Side chain swaps in a minibinder against a DUF3168 protein

The target was a DUF3168 domain-containing protein from Roseobacteraceae.

Target sequence: MEETLFQVLSPLGHPVVWGVFDEEQPYPQISLQQISGPGNHTLTGRGGIETARVQINVDAETYLDARDTAAQIALALEAIRNTGGIVRCYELNRRAAHSAADGDVIRRFSLDFKVRYRA

Starting binder sequence: SVFHVLEYEASLRDARRVRRVLFRAARREPGVNYGMAEEERDGRAVFKVMLLAPSLRQMRRAARRVARAVRRELRRQGIRFVERERPTTIN

Structure prediction before any mutation:
């Protein structure tokens, strides 16, 4: 799942990290984390297909960069059809968030996706 | 496009320094897109440096340069590590 999502999102031209960025990476930054996954195989397994919830955060220097990057991410993920073990992705939520860092205001969009994939 | 993964394993106490070295090496390579995944495995930090390039030639050049820069810098800092290279995937 992790490597496939990188391959789908990497063509947008921004760094893609599962986890956290260090302090010298360029914006926009795309970070992903799994916020829920398979807890019980009988609830998620349908021929070995599992479901995860993935949060995707876009951090950017401007609101428009964050919004436009988030929109590009959603389009790229919703276009997935049986690619690299991912069956499909579904957007569950997209929201603007405000984050103030020391001396700078970073604009954030957060997306929640349901990812159906073969484990 | 061409996909490649470089794996690095190190002590958890070194994880922040390793992450910084990996990001700096990957960022400097022209013509490739980069990403990273980090996990804990058996009490150690494991990093995947993910690369995407337009061609096999560009990937081989970039992957060699990243690996060389990472090894040089981790050794300079006195950080013990294990390096694993995965097969390259052509899409």
């Amino acid at each position: 799942m992790e490597e496939t999502l990188f391959q789908v999102l990497s063509p947008l031209g921004h760094p893609v990290v599962w986890g956290v960025f260090d302090e010298e990476q360029p914006y926009p930054q795309i970070s992903l984390q799994q916020i829920s996954g398979p807890g019980n195989h009988t609830l998620t397994g349908r021929g070995g297909i599992e479901t995860a919830r993935v949060q995707i955060n876009v951090d950017a220097e401007t609101y428009l960069d964050a919004r436009d990057t988030a929109a590009q991410i959603a389009l790229a993920l919703e276009a997935i059809r049986n690619t690299g073990g991912i069956v499909r992705c579904y957007e569950l939520n997209r929201r603007a968030a405000h984050s103030a860092a020391d001396g700078d205001v970073i604009r954030r969009f957060s997306l929640d996706f349901k990812v159906r994939y073969r484990a | 496009s061409v996909f490649h993964v470089l794996e690095y394993e190190a002590s958890l106490r070194d994880a922040r320094r390793v992450r910084r070295v990996l990001f700096r090496a990957a960022r400097r390579e022209p013509g490739v897109n980069y990403g990273m995944a980090e996990e804990e495995r058996d009490g150690r930090a494991v990093f995947k440096v993910m690369l995407l390039a337009p061609s096999l030639r560009q990937m081989r050049r970039a992957a060699r340069r990243v690996a060389r820069a990472v090894r040089r810098e981790l050794r300079r800092q006195g950080i013990r590590f294990v390096e694993r290279e995965r097969p390259t995937t052509i899409n």

Nothing here was measured: all structures and binding effects are computational predictions.

We began with Y34F+A37S+E38L, all in the binder's second strand. Tyr34 lay against the target's Pro15 and hydrogen-bonded to Gln25 and, through its backbone, Val16, while Ala37 rested on the target's Trp18 and Glu38 grazed it. The complex was predicted to be far weaker than with the current lead, our starting binder. No reliable arrangement emerged. Phenylalanine lacks tyrosine's hydroxyl, but we could not separate that loss from the other swaps.

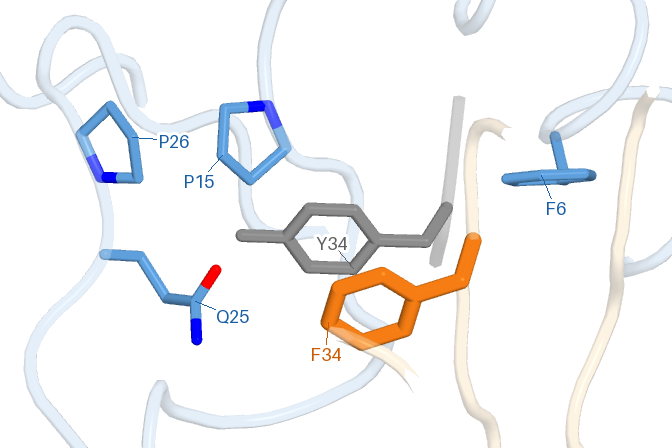
Y34F near the target's Pro15 and Gln25, with the old side chain gray, the new one orange and target residues blue. In every panel, a dashed line is a polar contact in that particular model; the description keeps to bonds found in a majority of the models.

Next came N33D+A37S+N91L. Asn33, in the second strand, hydrogen-bonded to the target's Ser10 at both side chain and backbone, Ala37 touched Trp18, and the binder's terminal Asn91 bonded to Gln7. This design was expected to bind much less tightly than the current lead. Asp33 lost the backbone bond, plausibly because aspartate cannot donate one as asparagine does. Ser37 still met Trp18, and Leu91 merely leaned on Gln7. Elsewhere, the binder's Arg27 let go of Glu24, and its Tyr34 of Pro15 and Val16.

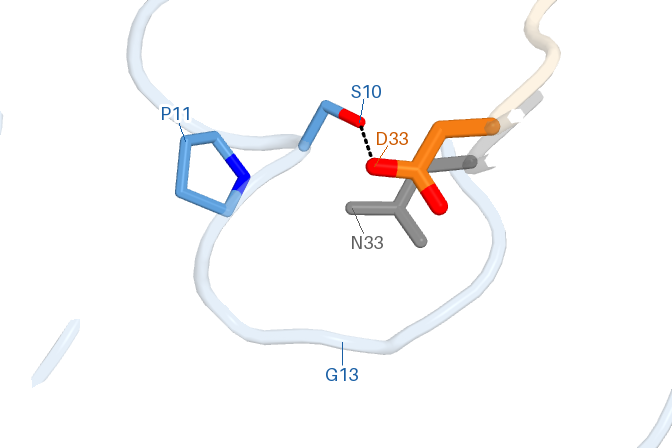
N33D beside the target's Ser10, Pro11 and Gly13.

In F3Y+F23Y+M50F, the binder's first-strand Phe3 and third-strand Met50 had both pressed on Glu3 and Phe6 of a target helix, with Phe3 also reaching Gln7. Phe23, in the binder's first helix, had covered the target's Val17, Phe21, Asp22 and Gln25. After these swaps, the modelled binder held on far more loosely than the current lead, with no dependable position. Burying new hydroxyls without partners might have been costly.

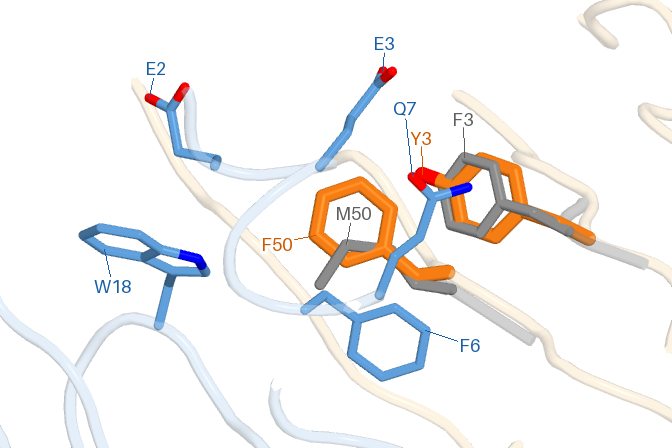
F3Y and M50F with the target's Glu3, Phe6 and Gln7.

F23Y+R27K+N33Y changed the binder's Phe23 over Val17 and Phe21, its Asn33 at Ser10, and its first-helix Arg27, which lay along the target's Pro26 and bonded to the Glu24 backbone. It performed far worse than the current lead in the predictions, and its placement was uncertain. Lysine keeps the positive charge, but may not have reproduced arginine's reach and hydrogen bonding.

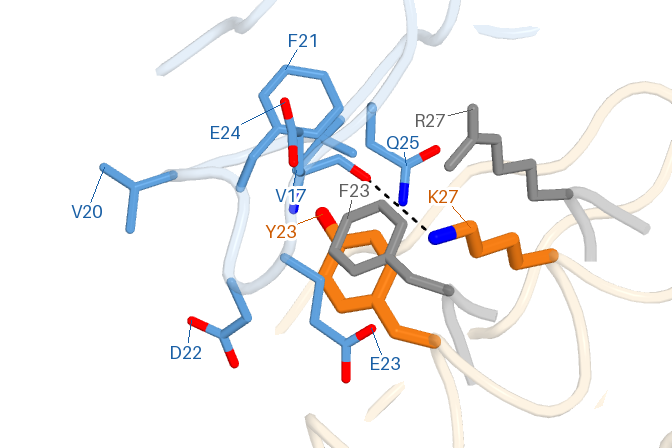
F23Y and R27K by the target's Val17, Phe21, Glu24 and Gln25.

F23K+R27Y+R86Y again replaced the binder's Phe23 and Arg27 at the loop from Phe21 to Pro26, along with fourth-strand Arg86, which formed a salt bridge with the target's Glu3. Relative to the current lead, this greatly weakened the computed association. Without a trustworthy complex, we could only suspect the charge placed on a partly oily patch, or the salt bridge that tyrosine cannot make.

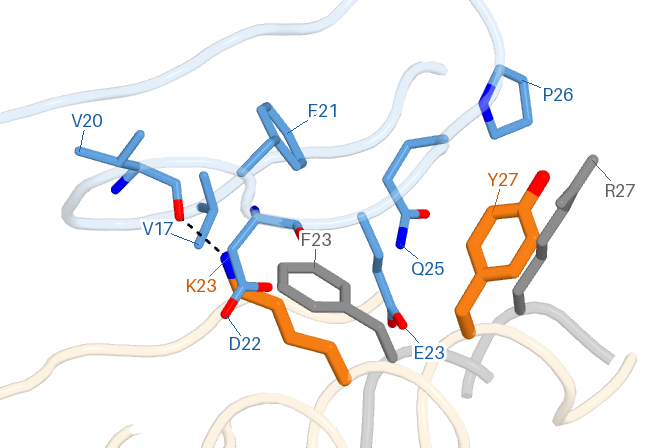
F23K and R27Y near the target's Val17, Phe21 and Pro26.

Then came R20Y+Y34W+A37S. Arg20, in the binder's first helix, formed a salt bridge with the target's Glu23; Tyr34 met Pro15, Val16 and Gln25, and Ala37 met Trp18. The predicted hold tightened, and this became the current lead, with all three swaps carried forward. Trp34 gave up the hydrogen bond to Gln25 but kept its packing and backbone bond, and now reached Val17. Tyr20 only brushed Asp22, and Ser37 stayed on Trp18. The broader ring at 34 was a plausible contributor, though no design isolated it. Evidently neither the Glu23 salt bridge nor the tyrosine's bond to Gln25 was indispensable.

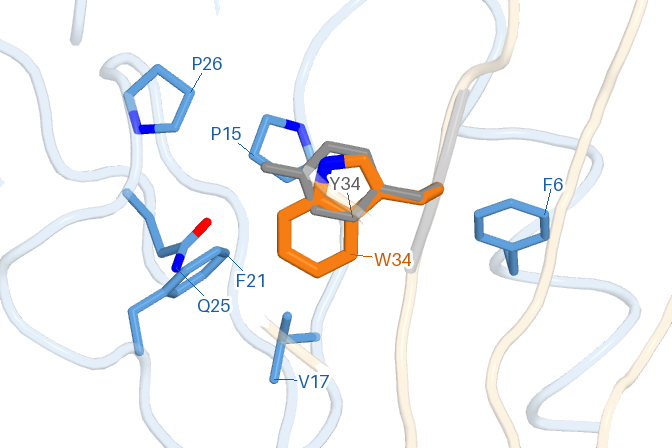
Y34W among the target's Pro15, Val17, Phe21 and Gln25.

From there we tried F23W+K48R+L51I. The binder's Phe23 sat on Val17, Phe21 and Asp22, while in its third strand Lys48 paired with the target's Glu3 and Leu51 skimmed Phe6. The complex was predicted to be much less tight than with the current lead, and had no convincing geometry. Two swaps were chemically mild, so tryptophan crowding the target loop was one possibility.

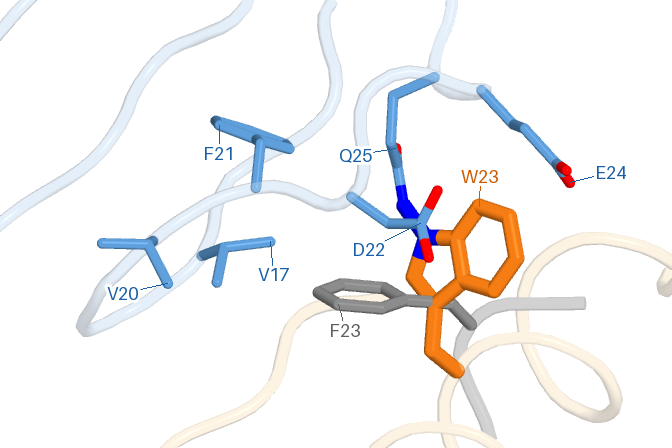
F23W next to the target's Val17, Phe21 and Asp22.

F3M+R27A+M50A altered the binder's Phe3 and Met50, both on Glu3 and Phe6, and its Arg27, bonded to the Glu24 backbone. We had a design expected to bind far less tightly than the current lead, with no settled place on the target. Alanine cannot make arginine's side chain bond, and the other swaps probably left Phe6 less covered.

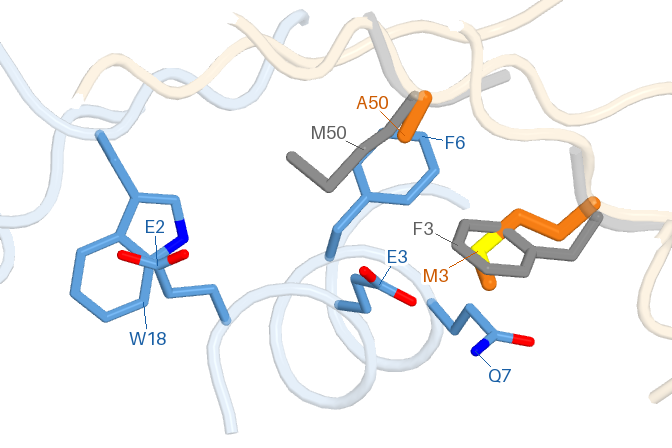
F3M and M50A, laid onto the earlier design's pose, with the target's Glu3, Phe6 and Gln7.

W34N+M36L+S37K lay wholly in the binder's second strand. Trp34 covered the target's Pro15, Val17 and Gln25, Met36 made backbone bonds to Val16 and Trp18, and Ser37 touched Trp18. Afterwards the modelled grip was much looser than the current lead's, and the docking was unreliable. Small, polar asparagine probably could not replace the ring's surface. Leucine can still make backbone bonds, so its part was unclear.

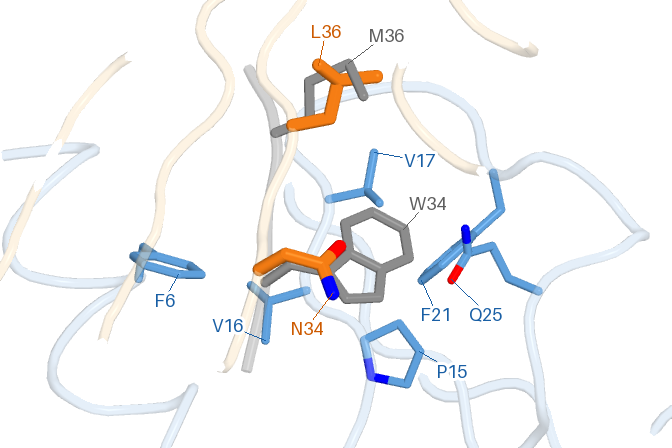
W34N and M36L along the target's Pro15, Val16 and Val17.

F3L+R27Y+N33D took the binder's Phe3 from the target helix, Arg27 from the Glu24 backbone and Asn33 from the Ser10 backbone. Its computed performance fell far below the current lead's, without a credible complex. Aspartate had already failed to keep that Ser10 bond, and leucine, though hydrophobic, may have been a poor substitute for a flat ring.

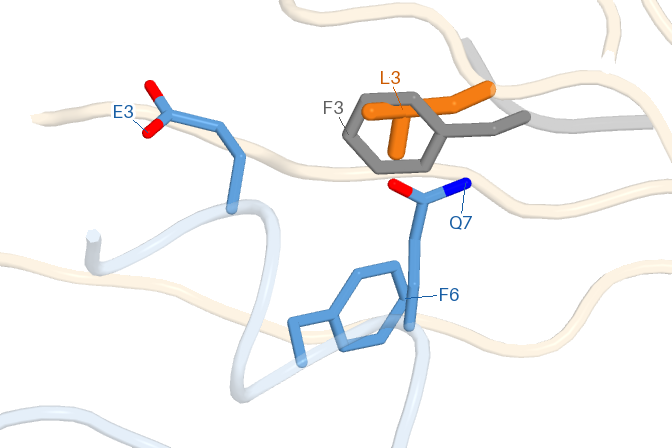
F3L facing the target's Glu3, Phe6 and Gln7.

In F3N+S37M+L51D, the outgoing binder residues were Phe3 on Glu3, Phe6 and Gln7, Ser37 on Trp18, and Leu51 at the edge of Phe6. These swaps sharply weakened the predicted association relative to the current lead, leaving no contacts we could trust. Besides the lost ring, aspartate, a poor strand former, might have unsettled the binder's own sheet.

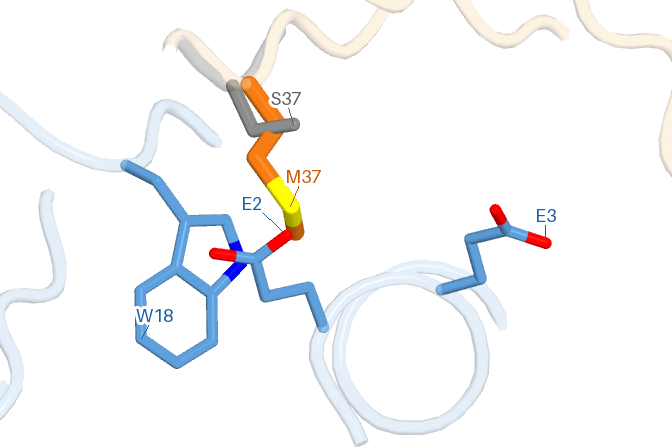
S37M, laid onto the earlier design's pose, near the target's Glu2, Glu3 and Trp18.

F3K+N33L+E38L replaced the binder's Phe3 at the target helix, Asn33 at Ser10, and Glu38, which just reached Trp18. The modelled hold loosened greatly against the current lead, and the binder found no clear seat. Leucine's side chain cannot hydrogen-bond, and the nearby Glu3 apparently did not make lysine attractive enough to rescue the design.

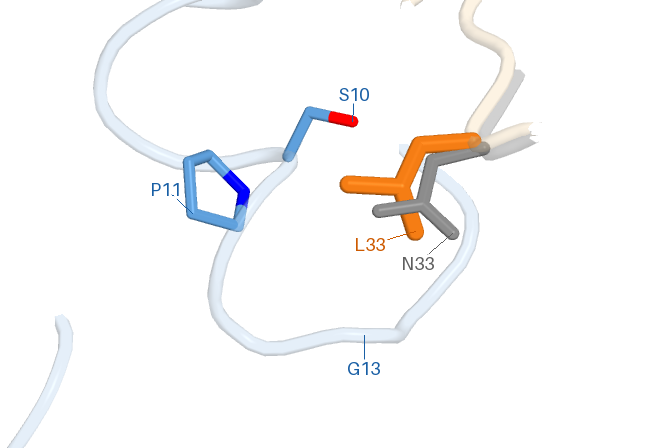
N33L, laid onto the earlier design's pose, by the target's Ser10 and Pro11.

We then came to F23M+S37W+M50Y. The binder's Phe23 lay on Val17, Phe21 and Asp22, its Ser37 on Trp18, and its Met50 on Glu3 and Phe6. This complex was predicted to be tighter than with the current lead, so the design took over with all three swaps. Met23 kept the old contacts and reached Gln25, Trp37 spanned Trp18 and Glu2, and Tyr50 stayed on Glu3 and Phe6.

Other binder residues changed partners too: Arg19 met Val20, Tyr20 met Glu24, and Trp34 met Phe21, while Lys48 lost its Glu3 salt bridge and Leu52 left Ser10. Flexible methionine may have let the target loop nestle closer while tryptophan added surface, but the credit belonged to the combination.

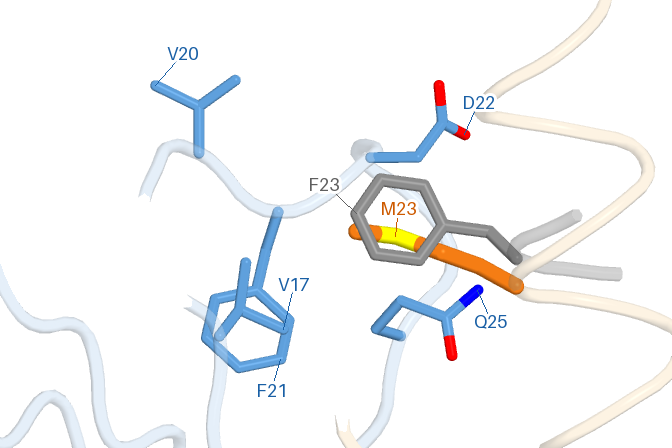
F23M amid the target's Val17, Phe21, Asp22 and Gln25.

F3A+R19L+Y20V changed the binder's Phe3 on the target helix and two first-helix residues: Arg19, against Val20, and Tyr20, which lay on Asp22 and hydrogen-bonded to Glu24. The design was expected to bind far more weakly than the current lead, and its orientation was unresolved. All three side chains shrank, probably stripping packing from both the target's helix and its loop.

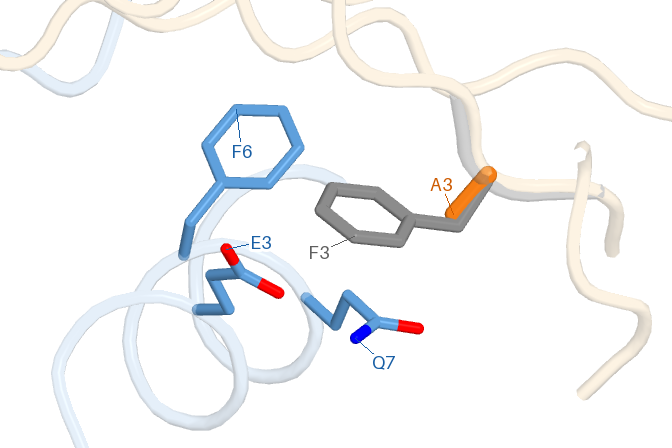
F3A, laid onto the earlier design's pose, opposite the target's Glu3, Phe6 and Gln7.

M23F+G35K+W37Y involved the binder's Met23 at Val17 and Phe21, Trp37 at Glu2 and Trp18, and second-strand Gly35, in faint contact with Phe6 and Val16. In the model it held on far more loosely than the current lead, with no believable fit. Phe23 had served in earlier leads, so suspicion fell more on lysine crowding a spot where glycine had no side chain, or on the smaller ring at 37.

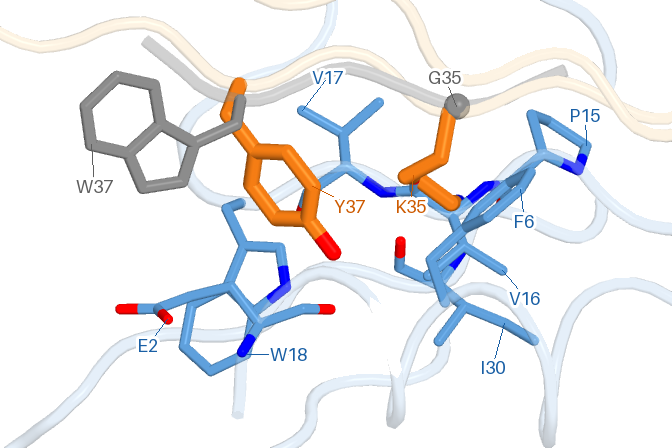
W37Y and G35K, laid onto the earlier design's pose, with the target's Glu2, Phe6, Val16 and Trp18.

R27Y+K48E+Y50A replaced the binder's Arg27 on Pro26, Lys48 on the fringe of Glu3, and Tyr50 on Glu3 and Phe6. It was predicted to perform much worse than the current lead, and gave no reliable complex. Alanine probably left a gap over Phe6, and glutamate may have been repelled by the target's Glu2 and Glu3.

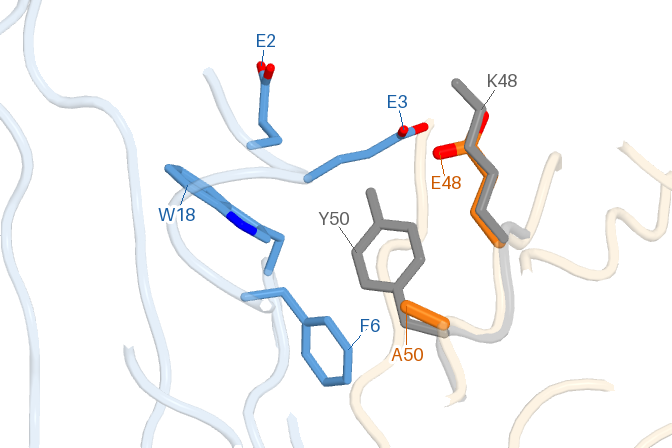
Y50A and K48E, laid onto the earlier design's pose, by the target's Glu2, Glu3 and Phe6.

The best design overall was therefore the one reached with F23M+S37W+M50Y, which differed from the start by R20Y+F23M+Y34W+A37W+M50Y. It was predicted to bind far better than the starting binder, with a confidently modelled interface.

Final binder sequence: SVFHVLEYEASLRDARRVRYVLMRAARREPGVNWGMWEEERDGRAVFKVYLLAPSLRQMRRAARRVARAVRRELRRQGIRFVERERPTTIN

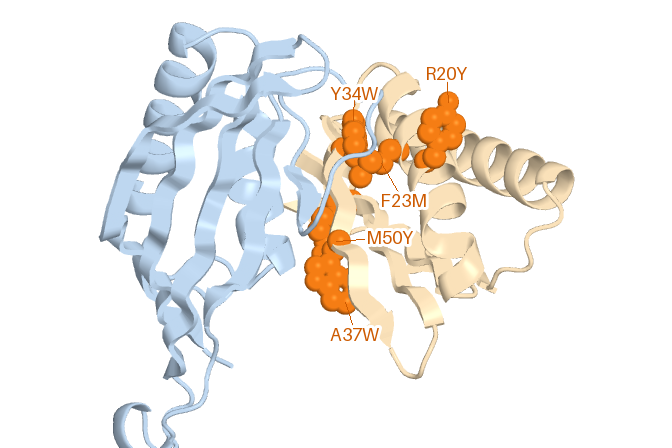
The whole final complex, with the target pale blue, the binder pale orange and side chains that differ from the start as orange spheres.

So what did this target want? The predictions favored a binder strand paired with the target's Val16 and Trp18 through the backbones of Met36 and Glu38, with broad rings alongside: Trp34 over Pro15, Val17 and Phe21, and Trp37 on Trp18. They favored covering the target's Phe6 with the binder's Phe3, Tyr50 and Leu52, and meeting its loop with flexible Met23, Tyr20 and the long arms of Arg19 and Arg27. Polar anchors came from the binder's Asn33 at Ser10, Asn91 at Gln7 and Arg86 at Glu3.

The predictions went against every design that replaced the binder's Phe3, Arg27 or Asn33, put tyrosine, tryptophan or lysine at 23, or shrank 34 or 50 to a small side chain. Since swaps always came in threes, these were warnings about combinations. On the whole, the predictions favored fuller packing around the paired strand, even at the cost of some salt bridges.